Client: What stands out at this site on the copper resistance protein CopC from Neokomagataea is a methionine, exposed in a loop with others of its kind. I have a nanobody design against it.

Target sequence: MRTKIAILAASFVALSAAPSVQAHAKLLTETPAINASGTAPAQITLNFSEKLVPAFSRVMLKMVSMPGMDMPTPQDVTVKSSVSADGKSLVAVPAEALDAGKYVVEYRAVSVDTHTVKGTYMFTVQ

Starting nanobody: QVQLVESGGGLVQPGRSLRLSCAASGYLDLNRNVAWYRQAPGKQRELVASIFKSGTTAYADSVKGRFTISRDNGKNTVYLQMNSLKPEDTAVYYCNVRSRGYWGQGTQVTVSS

Structure prediction before any mutation:
């Protein structure tokens, strides 16, 4: 009469816990692009790899030249800086349409893991 | 509708001076970035002088040392003092708060012997 032997295989499931990746926000794309030249943008958008903390993340804009004239100092451009609804974009809306000239974007992005990324780049309005 | 109105142009001899005025109608406060532009016949409109909200001024190379932009906030008026005028300064002069948008009629400056 057949005896059924149940073999219990104890499988060790090695949970390879994904290491806690140090998640720095990286700038993935920007509009206007770095060193772009074109028409005046309605807004400046910086897209990041991680969610940002709105209170500590901002964009500043300065005008550094105008067509055919030297400027003695960079001029602050008033922008309203905010973080997008999905938390991954910094958006800066100029208070007034941008004049022709060269602009420096200065940004500070603080990810939700509290790491800070800073950078600058330029674009030109024709 | 708010407009900028230019005045003070005229016919002058080389080496003379003119003072242009830019006044705003309506609610536009000129305690902001304001610029003078000019357009000579057959040429594109060009930037001449700027005054920023900060009070900083900037000039085209062709007018630097001869022209002075200024603002009187009490009168809500921007000025262009044009000294040592040359025939090459002959143009219609416009003030504006943006490089694009509405342009008034401007004020004619003619520098001729």
């Amino acid at each position: 009469m057949r005896t059924k032997i149940a073999i219990l295989a104890a499988s060790f499931v090695a949970l390879s816990a994904a290491p806690s990746v140090q998640a720095h926000a990286k700038l993935l794309t920007e509009t206007p692009a770095i060193n772009a030249s074109g028409t005046a943008p309605a807004q400046i958008t910086l897209n990041f790899s991680e969610k940002l903390v709105p209170a500590f993340s901002r964009v500043m804009l300065k005008m550094v030249s105008m067509p055919g004239m030297d400027m003695p100092t960079p001029q602050d451009v008033t922008v309203k800086s905010s973080v997008s609804a999905d938390g991954k974009s910094l958006v800066a809306v100029p208070a007034e349409a941008l004049d022709a000239g060269k602009y420096v974007v200065e940004y500070r992005a603080v990810s939700v893991d509290t790491h800070t990324v800073k950078g600058t780049y330029m674009f030109t309005v024709q | 509708q708010v407009q900028l109105v230019e005045s003070g142009g005229g016919l002058v001899q080389p080496g003379r001076s003119l003072r242009l005025s830019c006044a705003a109608s309506g609610y536009l406060d000129l305690n902001r970035n304001v610029a003078w532009y000019r357009q000579a016949p057959g040429k594109q409109r060009e930037l001449v002088a700027s005054i920023f909200k900060s009070g900083t001024t900037a000039y085209a190379d062709s007018v630097k040392g001869r022209f002075t932009i200024s603002r009187d906030n009490g009168k809500n008026t921007v000025y262009l003092q044009m000294n040592s005028l040359k025939p090459e300064d002959t143009a219609v002069y416009y003030c504006n708060v943006r490089s694009r948008g509405y342009w008034g009629q401007g004020t004619q400056v003619t520098v001729s012997s």

How do they meet?

Consultant: That methionine is target M66, numbering each chain sequentially rather than by antibody convention. All structures and binding effects here are computed, not measured. The binder's L47, S50 and F52 surround M66. F52 also touches target M71 and Q75, while binder L47 and A58 rest against target M69. Binder S54 hydrogen-bonds to Q75, and binder T56 lies against target P72 and Q75. Binder R32 forms a salt bridge with target E96, and binder S99 hydrogen-bonds to target D99.

Client: With that as the baseline, would F52Y+S54R, written F52->Y + S54->R, be a step backward?

Consultant: Yes, predicted binding worsens sharply. These CDR2 mutations add a hydroxyl beside the target's methionines and replace Q75's small partner with a long, charged one. No reliable pose emerges, and either could be responsible.

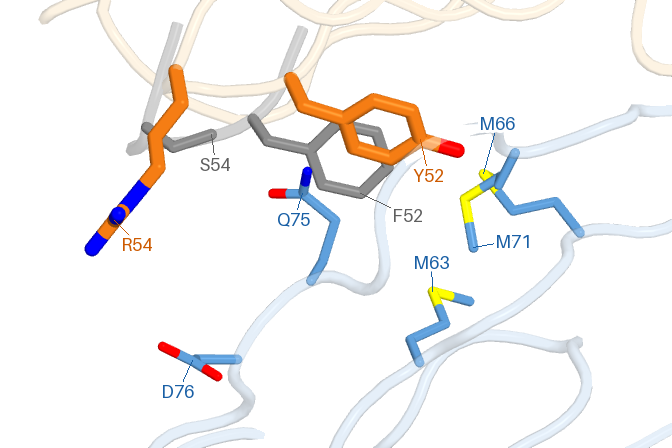
F52->Y + S54->R, with old side chains in gray, new ones in orange, and target M63, M66, M71 and Q75 in blue. Only one of the repeated predictions is pictured each time, with dashes for its possible hydrogen bonds; the text counts only contacts that most of the models share.

Client: Rate R98->W: helps, hurts, or neutral?

Consultant: It hurts in the prediction. This CDR3 arginine only grazes target A97 and D99. The tryptophan variant can't be placed with confidence, but losing a positive charge near an aspartate is a plausible cost.

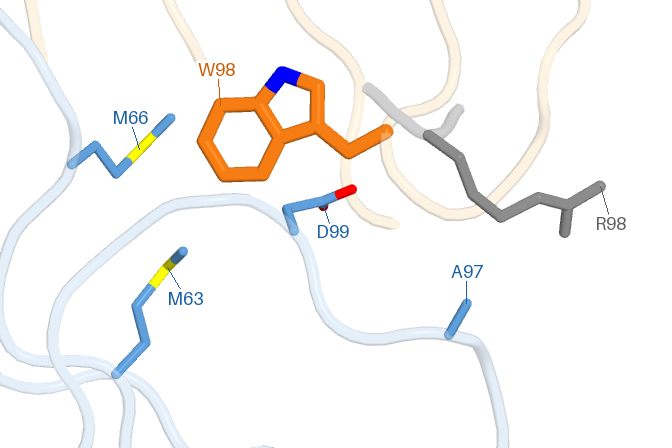
R98->W near target A97 and D99.

Client: Does N31->I + S54->T + T56->V + R98->F outperform the baseline?

Consultant: No, it is predicted to underperform. Binder N31 in CDR1 has no stable contact, but the other mutations alter two neighbors of target Q75 and remove the charge near target D99. With the pose uncertain, their effects can't be separated.

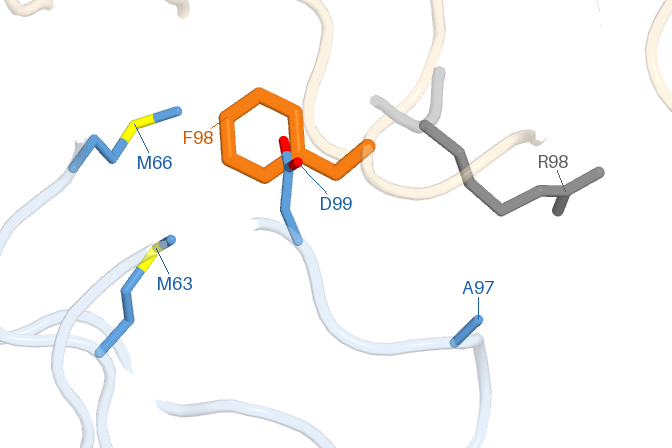
R98->F near target A97 and D99.

Client: Suppose someone swaps in F52->E + T56->V + V97->T + R100->N. Is that an upgrade?

Consultant: No, a large computed downgrade, with no dependable pose. Binder V97 and R100 in CDR3 have no lasting contacts to lose. I suspect the carboxylate replacing a ring among the target's greasy methionines, though this round doesn't isolate it.

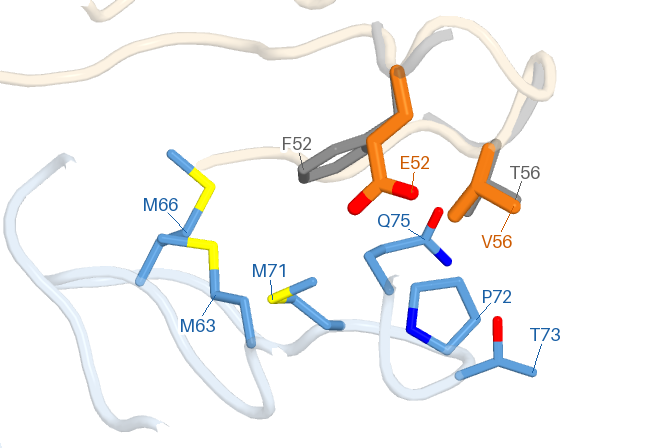
F52->E + T56->V laid onto the baseline pose, with target M66, M71, P72 and Q75.

Client: Does Y59->W strengthen or weaken the complex?

Consultant: Neither, as modelled. The CDR2 tyrosine skims target M69 and D70, whereas tryptophan lies against D70 and P72 and forms a backbone-to-backbone hydrogen bond with D70. Binder F52 and A58 gain contacts, but binder T56 trades target P72 and Q75 for T73. Gains and losses may cancel, and the baseline stays.

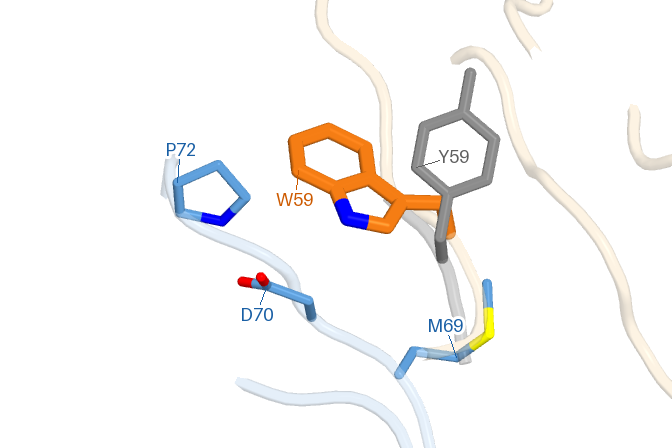
Y59->W with target M69, D70 and P72.

Client: Does A58->V reduce affinity?

Consultant: Yes, it reduces predicted affinity. This CDR2 alanine sits against target M69, where a branched side chain may not fit. The variant offers no trustworthy pose to check that.

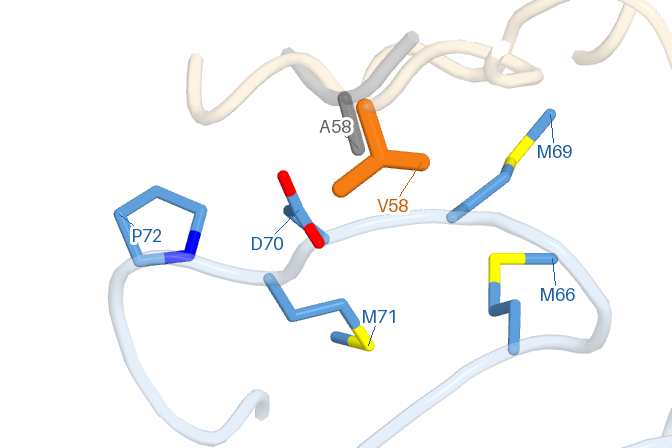
A58->V with target M66, M69 and M71.

Client: Would R32->Q + S54->Y + S99->N + R100->K be a step backward?

Consultant: Yes, binding is expected to worsen. Glutamine can't keep CDR1's salt bridge to target E96, and the serines bonding to target Q75 and D99 both give way to larger residues. The pose is unresolved, and no single mutation can take the blame.

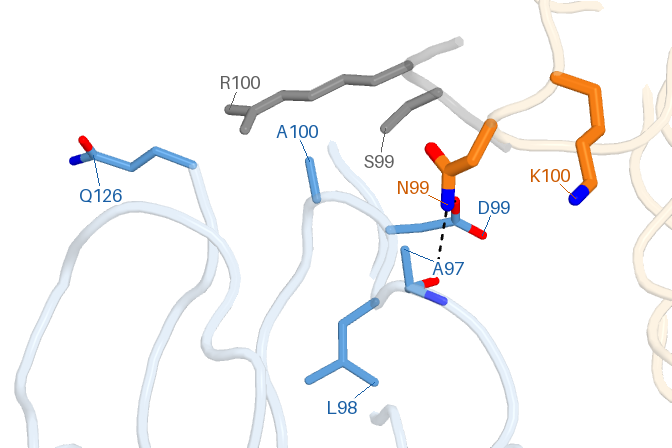
S99->N + R100->K near target A97, D99 and Q126.

Client: How do you rate S99->I?

Consultant: It hurts predicted binding. The binder's serine holds target D99 through both backbone and side chain. Isoleucine yields no clear pose, perhaps because it replaces the hydroxyl with nonpolar bulk beside an acid.

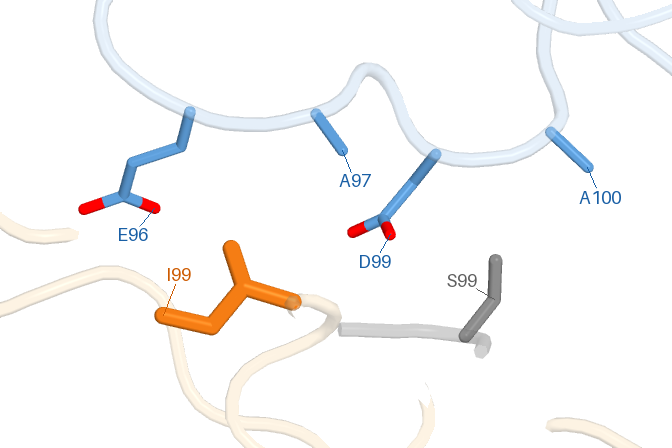
S99->I laid onto the baseline pose, with target E96, A97 and D99.

Client: Is it fair to say F52->W + V97->N outperforms the baseline?

Consultant: No, it falls far short in the prediction, with no settled pose. Binder V97 has no regular target contact, so I suspect tryptophan is too big for the space between target M66, M71 and Q75. Asparagine might also disturb the nanobody itself.

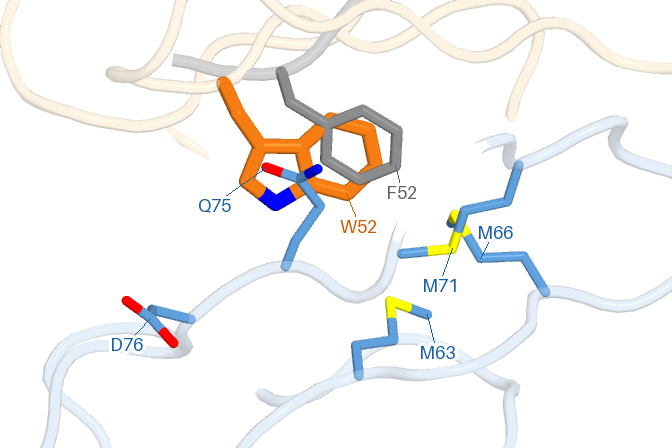
F52->W with target M63, M66, M71 and Q75.

Client: Would swapping in S50->D + Y59->Q + R98->I + R100->P be an upgrade?

Consultant: No, a steep predicted downgrade. An acid replaces the serine against target M66, CDR3 loses two positive charges, and proline restricts its backbone. Without a credible pose, each is only a possible cause.

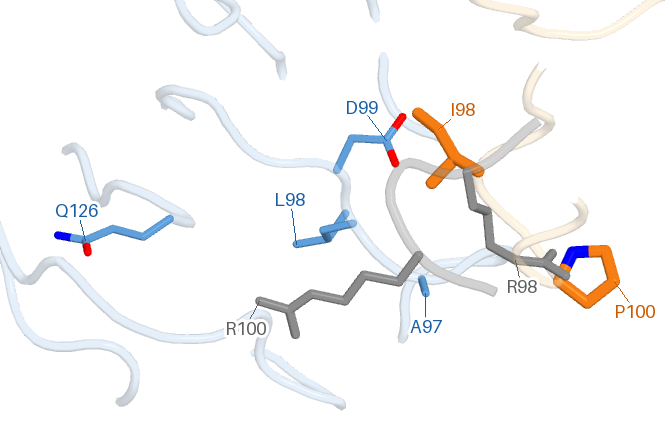
R98->I + R100->P laid onto the baseline pose, with target A97, D99 and Q126.

Client: Does T56->Y strengthen or weaken the complex?

Consultant: It strengthens the modelled complex. Threonine rests against target P72 and Q75, while tyrosine spreads over M71, T73 and Q75 and hydrogen-bonds to the T73 backbone. That added anchoring probably helps. Binder F52 also gains target M63, and binder S99 gains target E96. This becomes the baseline.

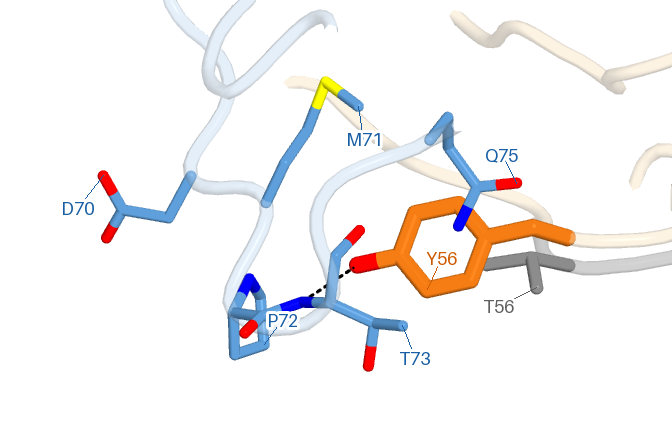
T56->Y with target M71, P72, T73 and Q75.

Client: Does D29->S + S50->N + T57->P + R98->Q reduce affinity?

Consultant: No, it raises predicted affinity, and all four carry forward. Binder positions 50 and 98 still touch target M66 and D99 respectively, while 29 and 57 remain without stable contacts. In CDR1, N33 gains a hydrogen bond to target D99 and R32 settles against target E96, although binder Y56 loses target M71. The benefit may be indirect, through loop shape or charge, and can't be assigned to one mutation.

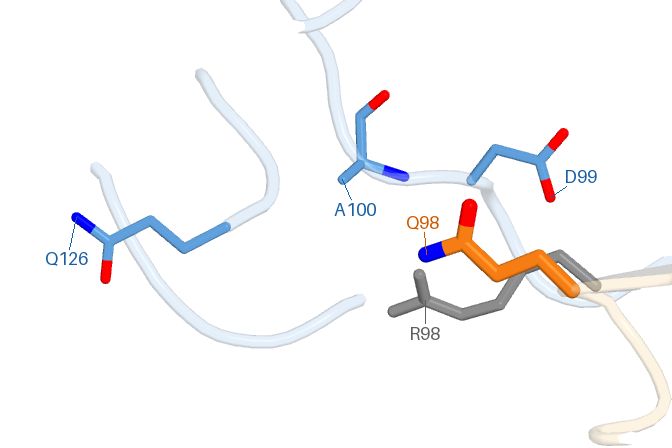
R98->Q with target D99, A100 and Q126.

Client: Would N50->S + Y56->T be a step backward?

Consultant: Yes, computed binding worsens greatly. Serine only brushes target M66 and M69, threonine exchanges target T73 for P72, and binder N33 loses its bond to target D99. That fits tyrosine's earlier advantage over threonine, but leaves asparagine's share unknown. The baseline keeps both N50 and Y56.

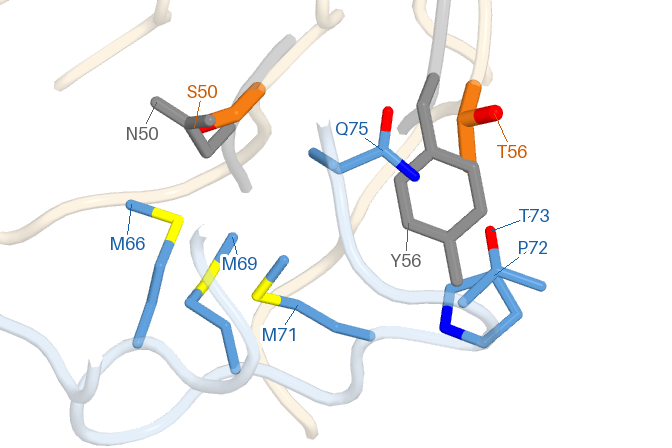
N50->S + Y56->T with target M66, M69, P72, T73 and Q75.

Client: Does S99->V help, hurt, or neither?

Consultant: It hurts badly, by prediction. In this baseline the serine hydrogen-bonds to target E96, touches A97 and bonds through its backbone to D99. Valine sustains none of that. As with isoleucine, a branched hydrophobe seems ill suited to this acidic patch.

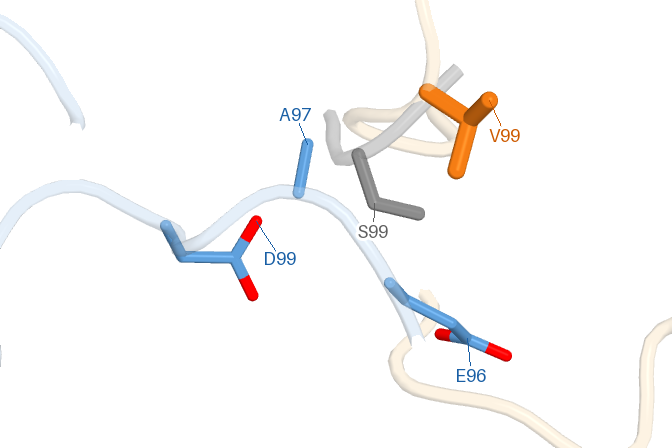
S99->V with target E96, A97 and D99.

Client: Does Y56->G + R100->K outperform the baseline?

Consultant: Yes, it is predicted to, and both carry forward. The ring's contacts with target T73 and Q75 give way to a hydrogen bond from glycine's backbone to Q75. Binder A58 now rests against target M69 and M71, though binder S99 loses target A97. Glycine may let CDR2 sit closer. Neither residue at binder position 100 makes a lasting contact, but lysine could still contribute.

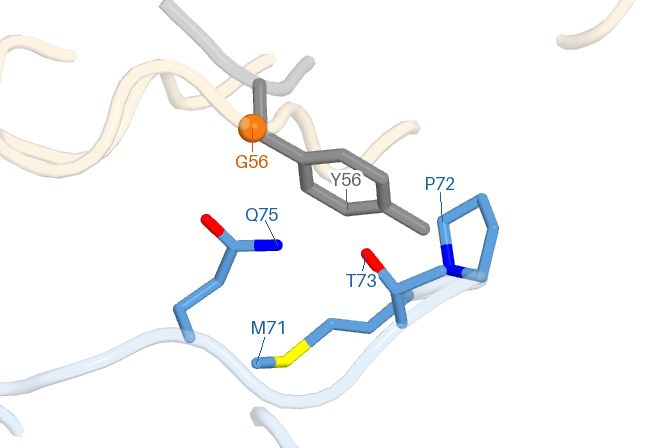
Y56->G with target M71, P72, T73 and Q75.

Client: Suppose S54->H goes in. An upgrade?

Consultant: No, a major downgrade in expected binding. Serine hydrogen-bonds to target Q75, and the histidine variant finds no convincing pose. The ring may be too bulky to keep that bond, which fits the losses in the mixed rounds that enlarge this residue.

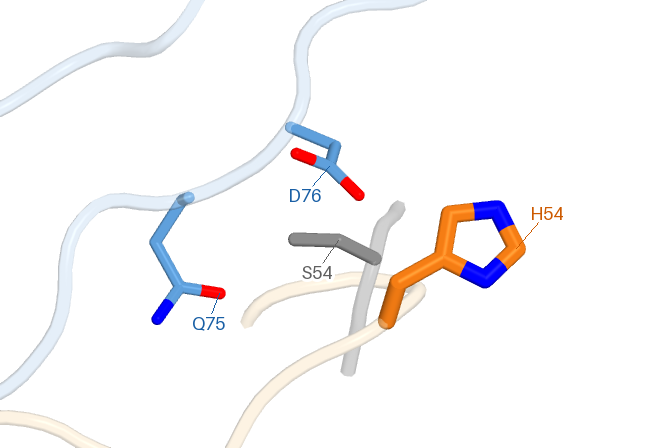
S54->H with target Q75 and D76.

Client: Does Q98->R strengthen or weaken the complex?

Consultant: It strengthens it in the prediction and is kept. Glutamine merely touches target D99, while arginine forms a salt bridge with it. Charge pairing is the likely reason, suggesting that the earlier round containing R98->Q gains despite that mutation.

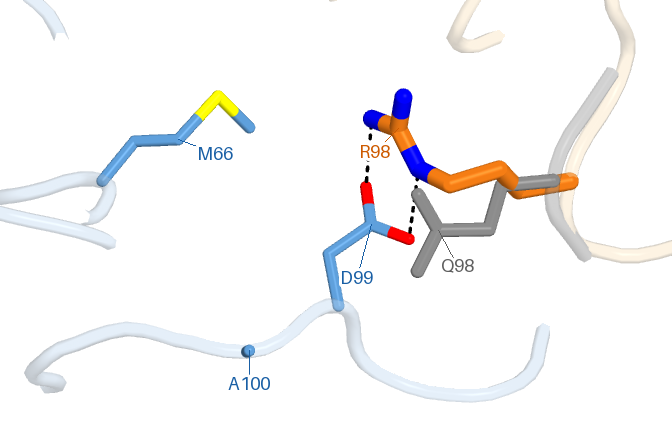
Q98->R with target M66, D99 and A100.

Client: Which design comes out best overall?

Consultant: The current baseline, which differs from the start by D29->S + S50->N + T56->G + T57->P + R100->K. It is predicted to bind far better, with a confidently modelled interface.

Its sequence: QVQLVESGGGLVQPGRSLRLSCAASGYLSLNRNVAWYRQAPGKQRELVANIFKSGGPAYADSVKGRFTISRDNGKNTVYLQMNSLKPEDTAVYYCNVRSKGYWGQGTQVTVSS

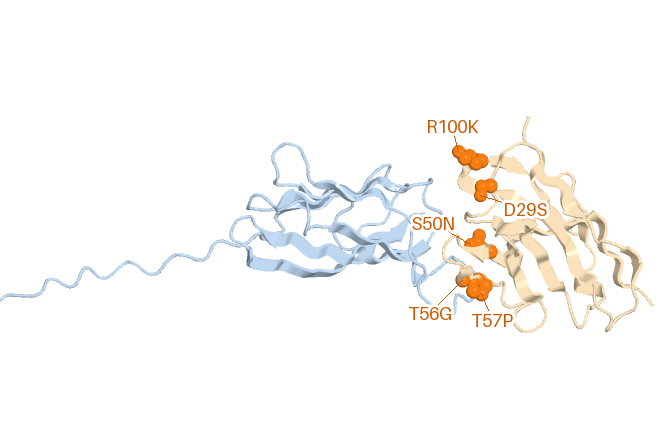
The final complex, with the target in pale blue, the binder in pale orange, and side chains that differ from the start as orange spheres.

Client: So what does this target want from a binder?

Consultant: Around the target's methionines, the predictions favor a snug, uncharged surface of binder L47, N50, F52 and a small A58. At target Q75, they favor hydrogen bonds from binder S54 and the backbone of G56. Tyrosine at 56 also beats threonine, and like glycine it hydrogen-bonds to that target loop.

For the target's acids, they favor positive or polar partners: binder R32 and S99 at target E96, binder R98 and N33 at target D99, and binder K64 and the Y59 backbone at target D70.

They argue against extra bulk at binder 54 or 58, branched hydrophobes at 99, and losing the charge at 98. Every variant replacing F52 also fares far worse, although always alongside other mutations, so phenylalanine is the safest choice there.